Scientist: The target is a bacterial DUF2190 family protein.

Target sequence: MAFPTVSYSRDTPAGYPGMIATTEPGWNISAVVEAGSGDIPFGRGVIFGTIEHTVKLPTALGKFAGVAIADRTVPAANGEVFKPYDQLSVRKNGSIWVTALVAVAQGDPVYMTPTGTFTNVSNSSANQLIENAEWASVTSGNNQLARLRLGVTK

Starting minibinder: SSEEKAKRKMLEFSKGFLNNLQQFYDGMSAEQMRYYVASLRANFVREQGGSEEEAEEEERRILEELKDKNKDEIIEWVRRKIEELERELQ

Co-folded model of the target and the binder:
Amino acid sequence: MAFPTVSYSRDTPAGYPGMIATTEPGWNISAVVEAGSGDIPFGRGVIFGTIEHTVKLPTALGKFAGVAIADRTVPAANGEVFKPYDQLSVRKNGSIWVTALVAVAQGDPVYMTPTGTFTNVSNSSANQLIENAEWASVTSGNNQLARLRLGVTK
Amino acid sequence: SSEEKAKRKMLEFSKGFLNNLQQFYDGMSAEQMRYYVASLRANFVREQGGSEEEAEEEERRILEELKDKNKDEIIEWVRRKIEELERELQ
Repeated sequence: MAFPTVSYSRDTPAGYPGMIATTEPGWNISAVVEAGSGDIPFGRGVIFGTIEHTVKLPTALGKFAGVAIADRTVPAANGEVFKPYDQLSVRKNGSIWVTALVAVAQGDPVYMTPTGTFTNVSNSSANQLIENAEWASVTSGNNQLARLRLGVTK
Repeated sequence: SSEEKAKRKMLEFSKGFLNNLQQFYDGMSAEQMRYYVASLRANFVREQGGSEEEAEEEERRILEELKDKNKDEIIEWVRRKIEELERELQ
């Protein structure tokens, strides 16, 4: 007699930073964390590195590459980050879940901070405008999970 | 004046830099802060009509000025620049 192998979890995971929102098509690119970048947490914004096929945490002058996609093969004990020289996928176009630093509304502009987190204010140009992006969620306070839409044409 | 207008804009930029350095203090290394400040100063040169070469020189100059400073010293450096600009505008 074959034993059933189906198990049923009573809990489904809540959304998390770097989870692709698959209701819309999109593009991902493959990259490597540039040496000297520091760790890149899941769901953080990244810029292109100085070497082909690399990305790094942002500076104010960097070219936005996309959002680091969460990778379930990364051990949870490592803190849900990509380390220098790790391979990662970056969502360049489409929807992805991130942490919104402040309350946001649908259609708000997207600005990236110097640590790759996201907000809806320029902070006197200290934050980088992501021109082809908008918020696709409404949140009520700081550091809440929100859906970011990348590659929006206006 | 044109010079006064540029100083007021630099003051506004510098306050934004300071705010972010303080808000994201725990999430930035000293090296990240140096690159961040230098990049924004170079971007200011570009916004004022400077050439790419002038912007890159500003970036290198700021990186050299900050190269041995820790996070608190970098924040103090920015604060002093704000104070200097405030005095010049009053």

Colleague: The structures and binding effects, however plausible, are all computed rather than measured.

Scientist: Should I prioritize Gly27Glu when choosing which binders to make?

Colleague: Yes, predicted binding rises sharply, making this the current lead. In binder helix 1, glycine only grazes target Thr115. Glutamate rests against it and forms a salt bridge with the target's positively charged Arg44.

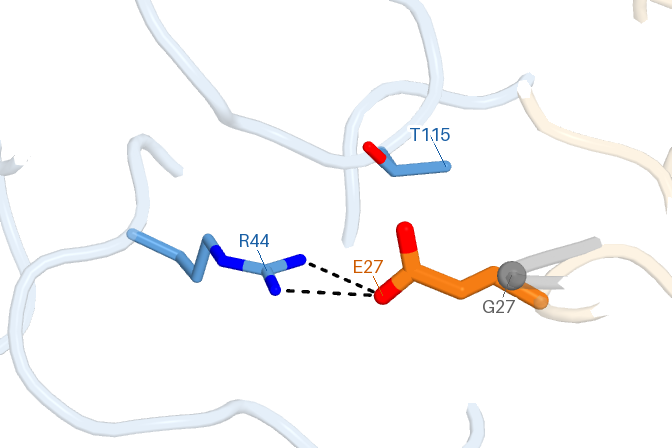
Gly27Glu, with the old residue gray, the new one orange, and target Arg44 and Thr115 blue. Each close-up shows one of several predicted models, with close polar atoms joined by dashes; the text follows the consensus of the predictions, so the two can differ.

Scientist: Quick sanity check on Glu27Gln: gain, loss, or wash?

Colleague: A large predicted loss. Glutamine is similar in size but neutral, giving up the salt bridge to target Arg44 and most contact with Thr115. That suggests the charge matters, and glutamate stays.

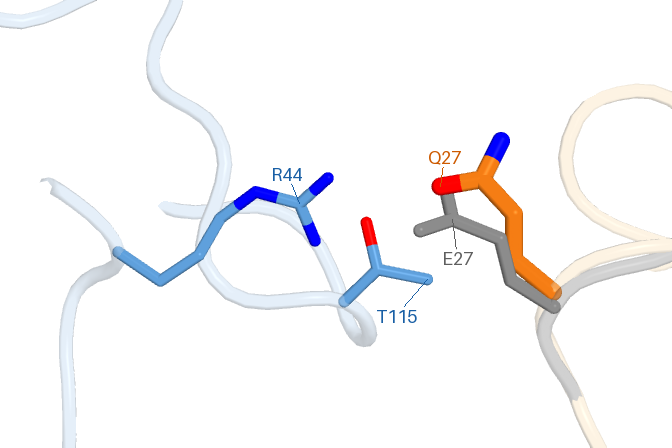
Glu27Gln beside target Arg44 and Thr115.

Scientist: How does Phe24Ile affect the thermodynamic favourability of binding?

Colleague: It is predicted to drop steeply. The helix 1 phenylalanine lies across target Leu101, Thr113, Pro114 and Thr115. Isoleucine probably cannot cover that patch, though this design has no reliable bound model.

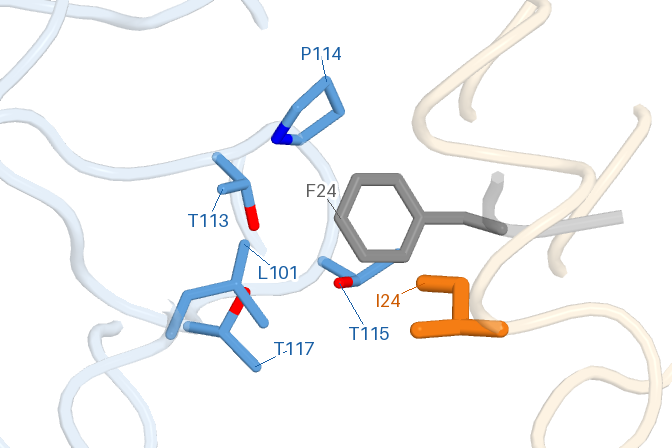
Phe24Ile with target Leu101, Thr113, Pro114, Thr115 and Thr117.

Scientist: Does binding survive Asn43Val intact?

Colleague: Yes, predicted binding is about the same, and the current lead keeps asparagine. This helix 2 residue leans on target Leu61, which valine hardly reaches, so close contact here seems dispensable.

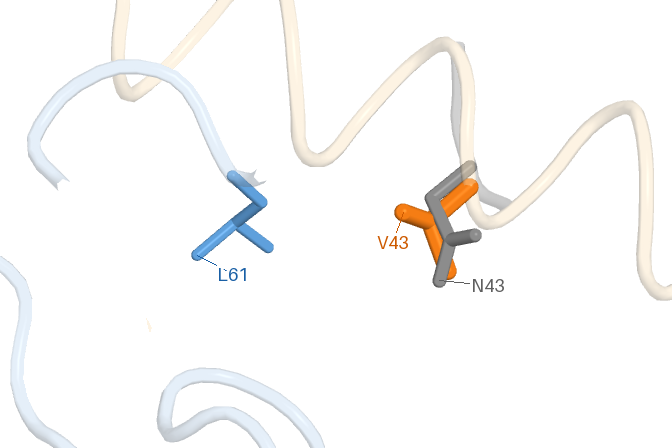
Asn43Val beside target Leu61.

Scientist: Does Gly16Ala give better affinity than the current lead has?

Colleague: No, much poorer predicted affinity. The helix 1 backbone still hydrogen-bonds to target Asn123, alanine adds packing there, and binder Glu12 meets target Ser124. Those contacts don't explain the loss; perhaps even a methyl group crowds this loop.

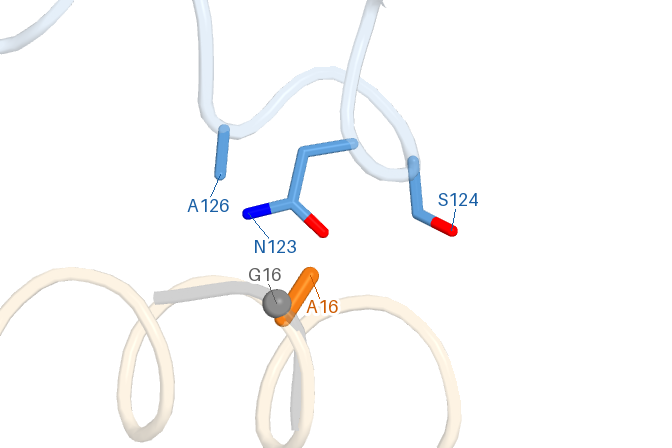
Gly16Ala with target Asn123, Ser124 and Ala126.

Scientist: Is Asn19Thr worth prioritizing?

Colleague: Not particularly; predicted binding is essentially unchanged, so asparagine stays. Either polar residue can hydrogen-bond from helix 1 to target Asn123.

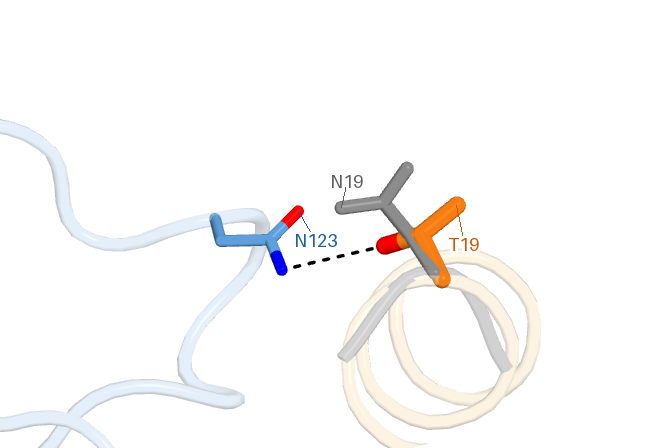
Asn19Thr beside target Asn123.

Scientist: Is Phe13Leu a gain, a loss, or a wash?

Colleague: A predicted gain, and it joins the current lead. Both helix 1 side chains sit against target Ser125, while binder Leu40 gains contact with target Ala126. The smaller leucine may let the helices settle better.

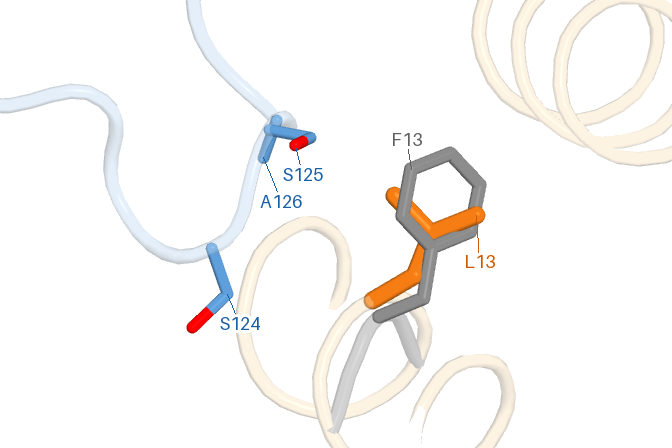
Phe13Leu with target Ser124, Ser125 and Ala126.

Scientist: What does Asn20Gln do to the favourability of binding?

Colleague: It falls sharply in the prediction. From helix 1, asparagine touches target Pro114 and hydrogen-bonds to Asn123, Asn127 and the Ala126 backbone. The glutamine design cannot be placed confidently, but its extra methylene could push the amide out of that network.

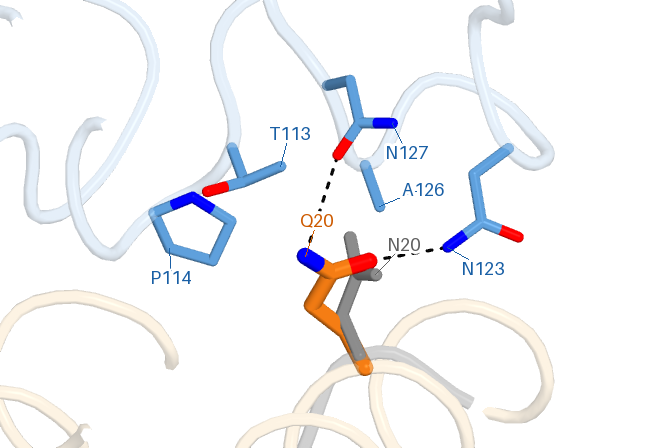
Asn20Gln with target Thr113, Pro114, Asn123, Ala126 and Asn127.

Scientist: Does binding come through Gln32Thr intact?

Colleague: No, it is expected to weaken. Both residues contact target Thr59 from helix 2, but threonine loses glutamine's hydrogen bond to the target's Ser37 backbone, probably for lack of reach.

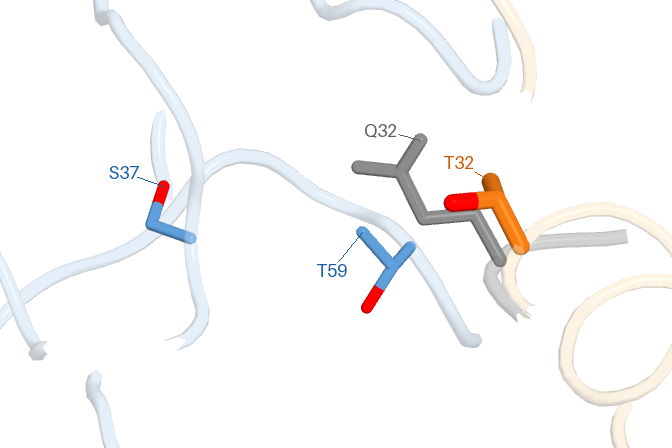
Gln32Thr beside target Ser37 and Thr59.

Scientist: Does Met28Ile beat the current lead on affinity?

Colleague: No, computed affinity is far poorer. Methionine, in a binder loop, nestles against target Pro114, whereas isoleucine merely brushes Thr115. A long, flexible chain seems to reach where a branched one cannot.

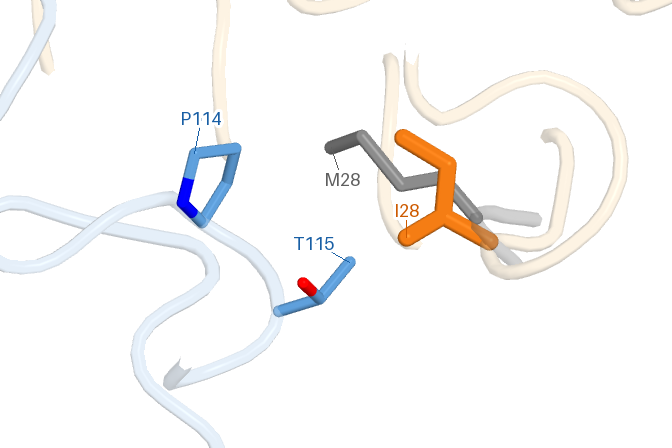
Met28Ile beside target Pro114 and Thr115.

Scientist: Should I prioritize Tyr36Val?

Colleague: No, predicted binding falls a long way. This helix 2 tyrosine lies against target Thr59 and Pro114, shares a backbone hydrogen bond with Thr59, and hydrogen-bonds to the Ala126 backbone. Valine lacks both ring and hydroxyl, a likely cause, although its placement is uncertain.

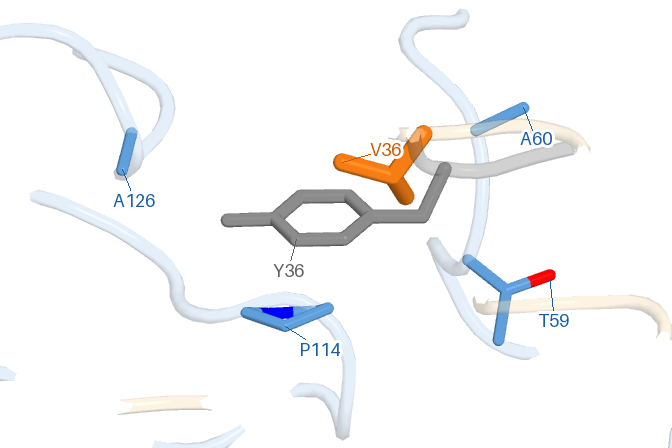
Tyr36Val laid onto the earlier design's pose, with target Thr59, Ala60, Pro114 and Ala126.

Scientist: And Tyr36Ile: gain, loss, or wash?

Colleague: A large predicted loss, with no trustworthy bound structure. Although bigger than valine, isoleucine presumably still cannot replace tyrosine's link to the target's Ala126 backbone.

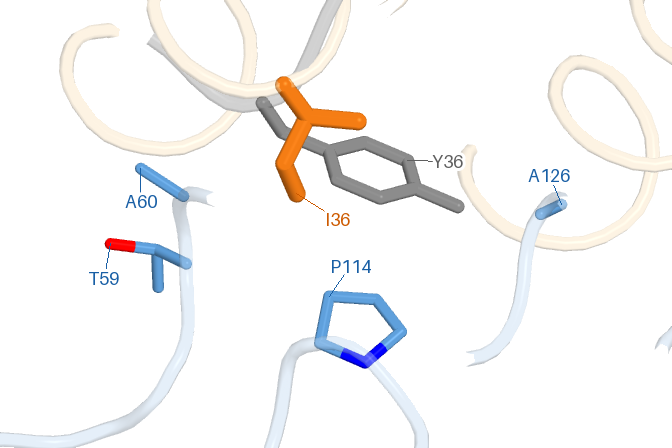
Tyr36Ile laid onto the earlier design's pose, with target Thr59, Ala60, Pro114 and Ala126.

Scientist: How is the favourability of binding affected by Met28Thr?

Colleague: It is predicted to go down greatly. How this design would sit is unclear, but threonine is short and branched like isoleucine, and may likewise miss methionine's contact with target Pro114.

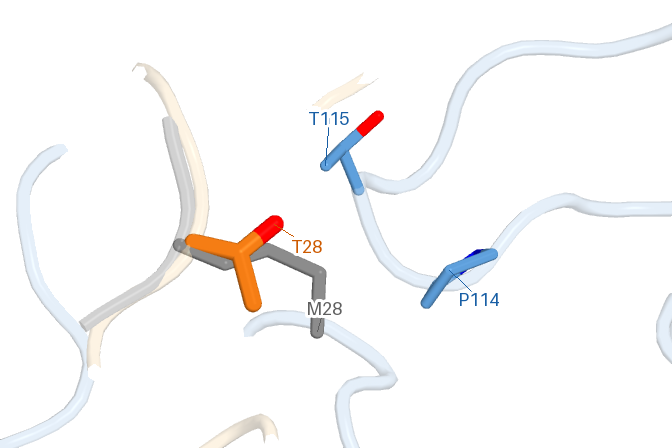
Met28Thr laid onto the earlier design's pose, with target Pro114 and Thr115.

Scientist: Does binding survive Phe24Leu intact?

Colleague: No, modelled binding weakens. Leucine keeps contact with target Pro114 and Thr115 but loses Thr113. Binder Glu27 and Met28 gain contacts with target Thr115, while binder Asn20 and Tyr36 lose some of theirs. As with isoleucine, an aliphatic chain seems a poor substitute for the broad ring.

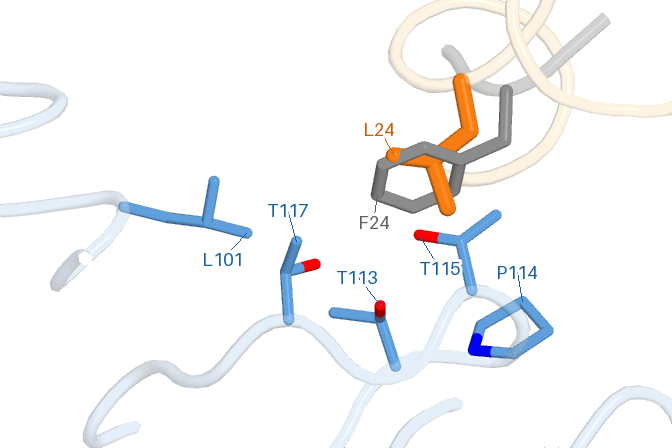
Phe24Leu with target Leu101, Thr113, Pro114, Thr115 and Thr117.

Scientist: Does Gly16Ser give better affinity than the current lead has?

Colleague: No, predicted affinity is much poorer. Serine retains the backbone hydrogen bond to target Asn123, presses against that residue, and adds hydrogen bonds to it and Ser124. Since alanine also adds contact and fares badly, the likeliest reading is that this spot has little room for a side chain.

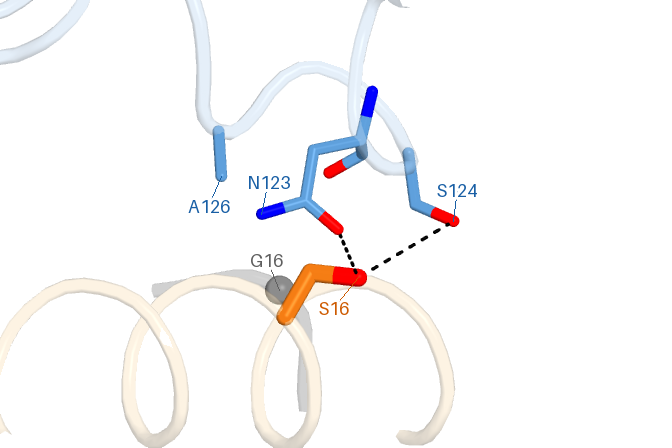
Gly16Ser with target Asn123, Ser124 and Ala126.

Scientist: Does Phe17Ile deserve priority?

Colleague: Yes, predicted binding rises, and this becomes the current lead. Both residues only skim target Ala126 from helix 1. Binder Met28 gains contact with target Thr115, while binder Tyr36 loses its backbone hydrogen bond with target Thr59. These shifts don't clearly explain the gain.

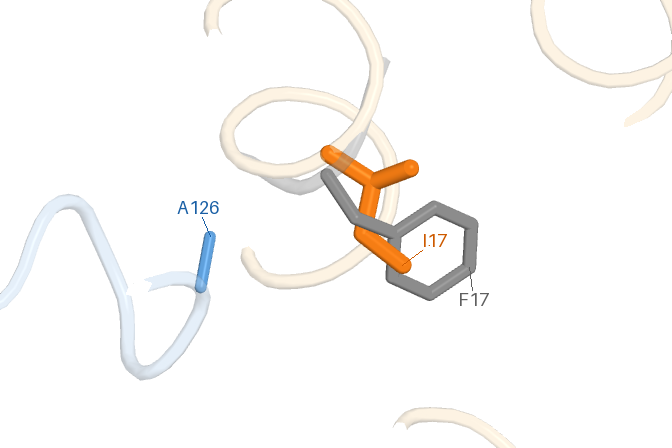
Phe17Ile beside target Ala126.

Scientist: Quick check on Tyr36Ile in this new background: gain, loss, or wash?

Colleague: A large predicted loss again. Isoleucine still contacts target Thr59 and Pro114 and restores the backbone bond with Thr59, but the hydrogen bond to Ala126 disappears. Binder Asn20 also loses its bond to that residue, and binder Leu13 and Phe24 part from target Ser125 and Pro114, respectively. Tyrosine may therefore help seat both helices.

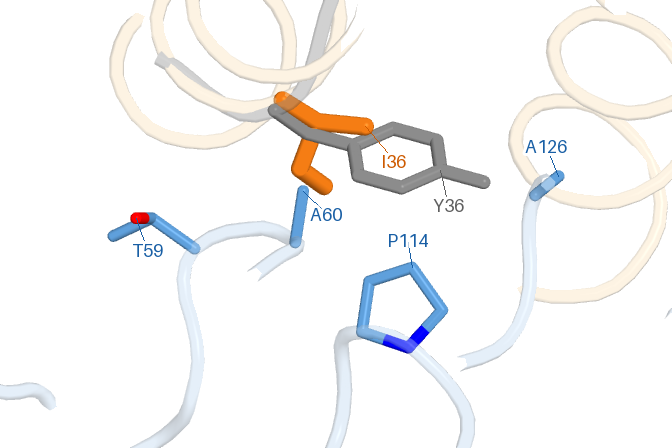
Tyr36Ile with target Thr59, Ala60, Pro114 and Ala126.

Scientist: Which design is best overall?

Colleague: The one carrying Gly27Glu, Phe13Leu and Phe17Ile. It is predicted to bind far better than the start, with a confidently modelled interface.

Its sequence: SSEEKAKRKMLELSKGILNNLQQFYDEMSAEQMRYYVASLRANFVREQGGSEEEAEEEERRILEELKDKNKDEIIEWVRRKIEELERELQ

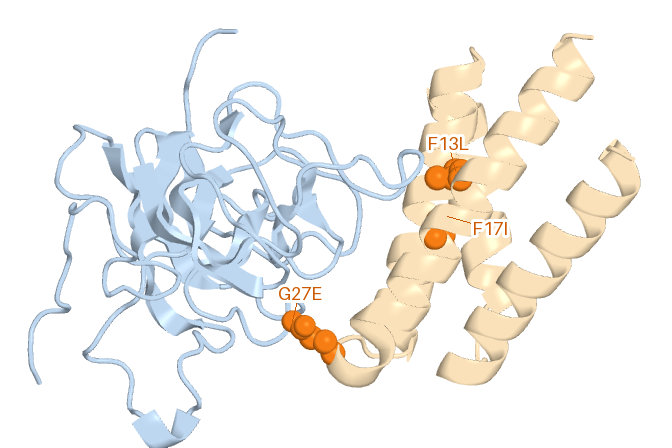
The whole final complex, with the target pale blue, the binder pale orange, and binder Leu13, Ile17 and Glu27 as orange spheres.

Scientist: What does this target want from a binder?

Colleague: The predictions favor a negative charge at binder position 27, facing target Arg44. Around target Pro114, they favor the binder's aromatic Phe24, flexible Met28 and Tyr36, whose hydroxyl probably secures the target's Ala126 backbone. Against the target loop from Asn123 to Asn127, they prefer glycine at binder position 16 and asparagine's short amide at 20.

Elsewhere on the binder, leucine at 13 and isoleucine at 17 are preferred to phenylalanine, and glutamine at 32 to threonine, while 19 tolerates threonine and 43 valine. The predictions argue against neutralizing 27, adding a side chain at 16, lengthening 20, putting short branched residues at 28, or removing the rings at 24 and 36.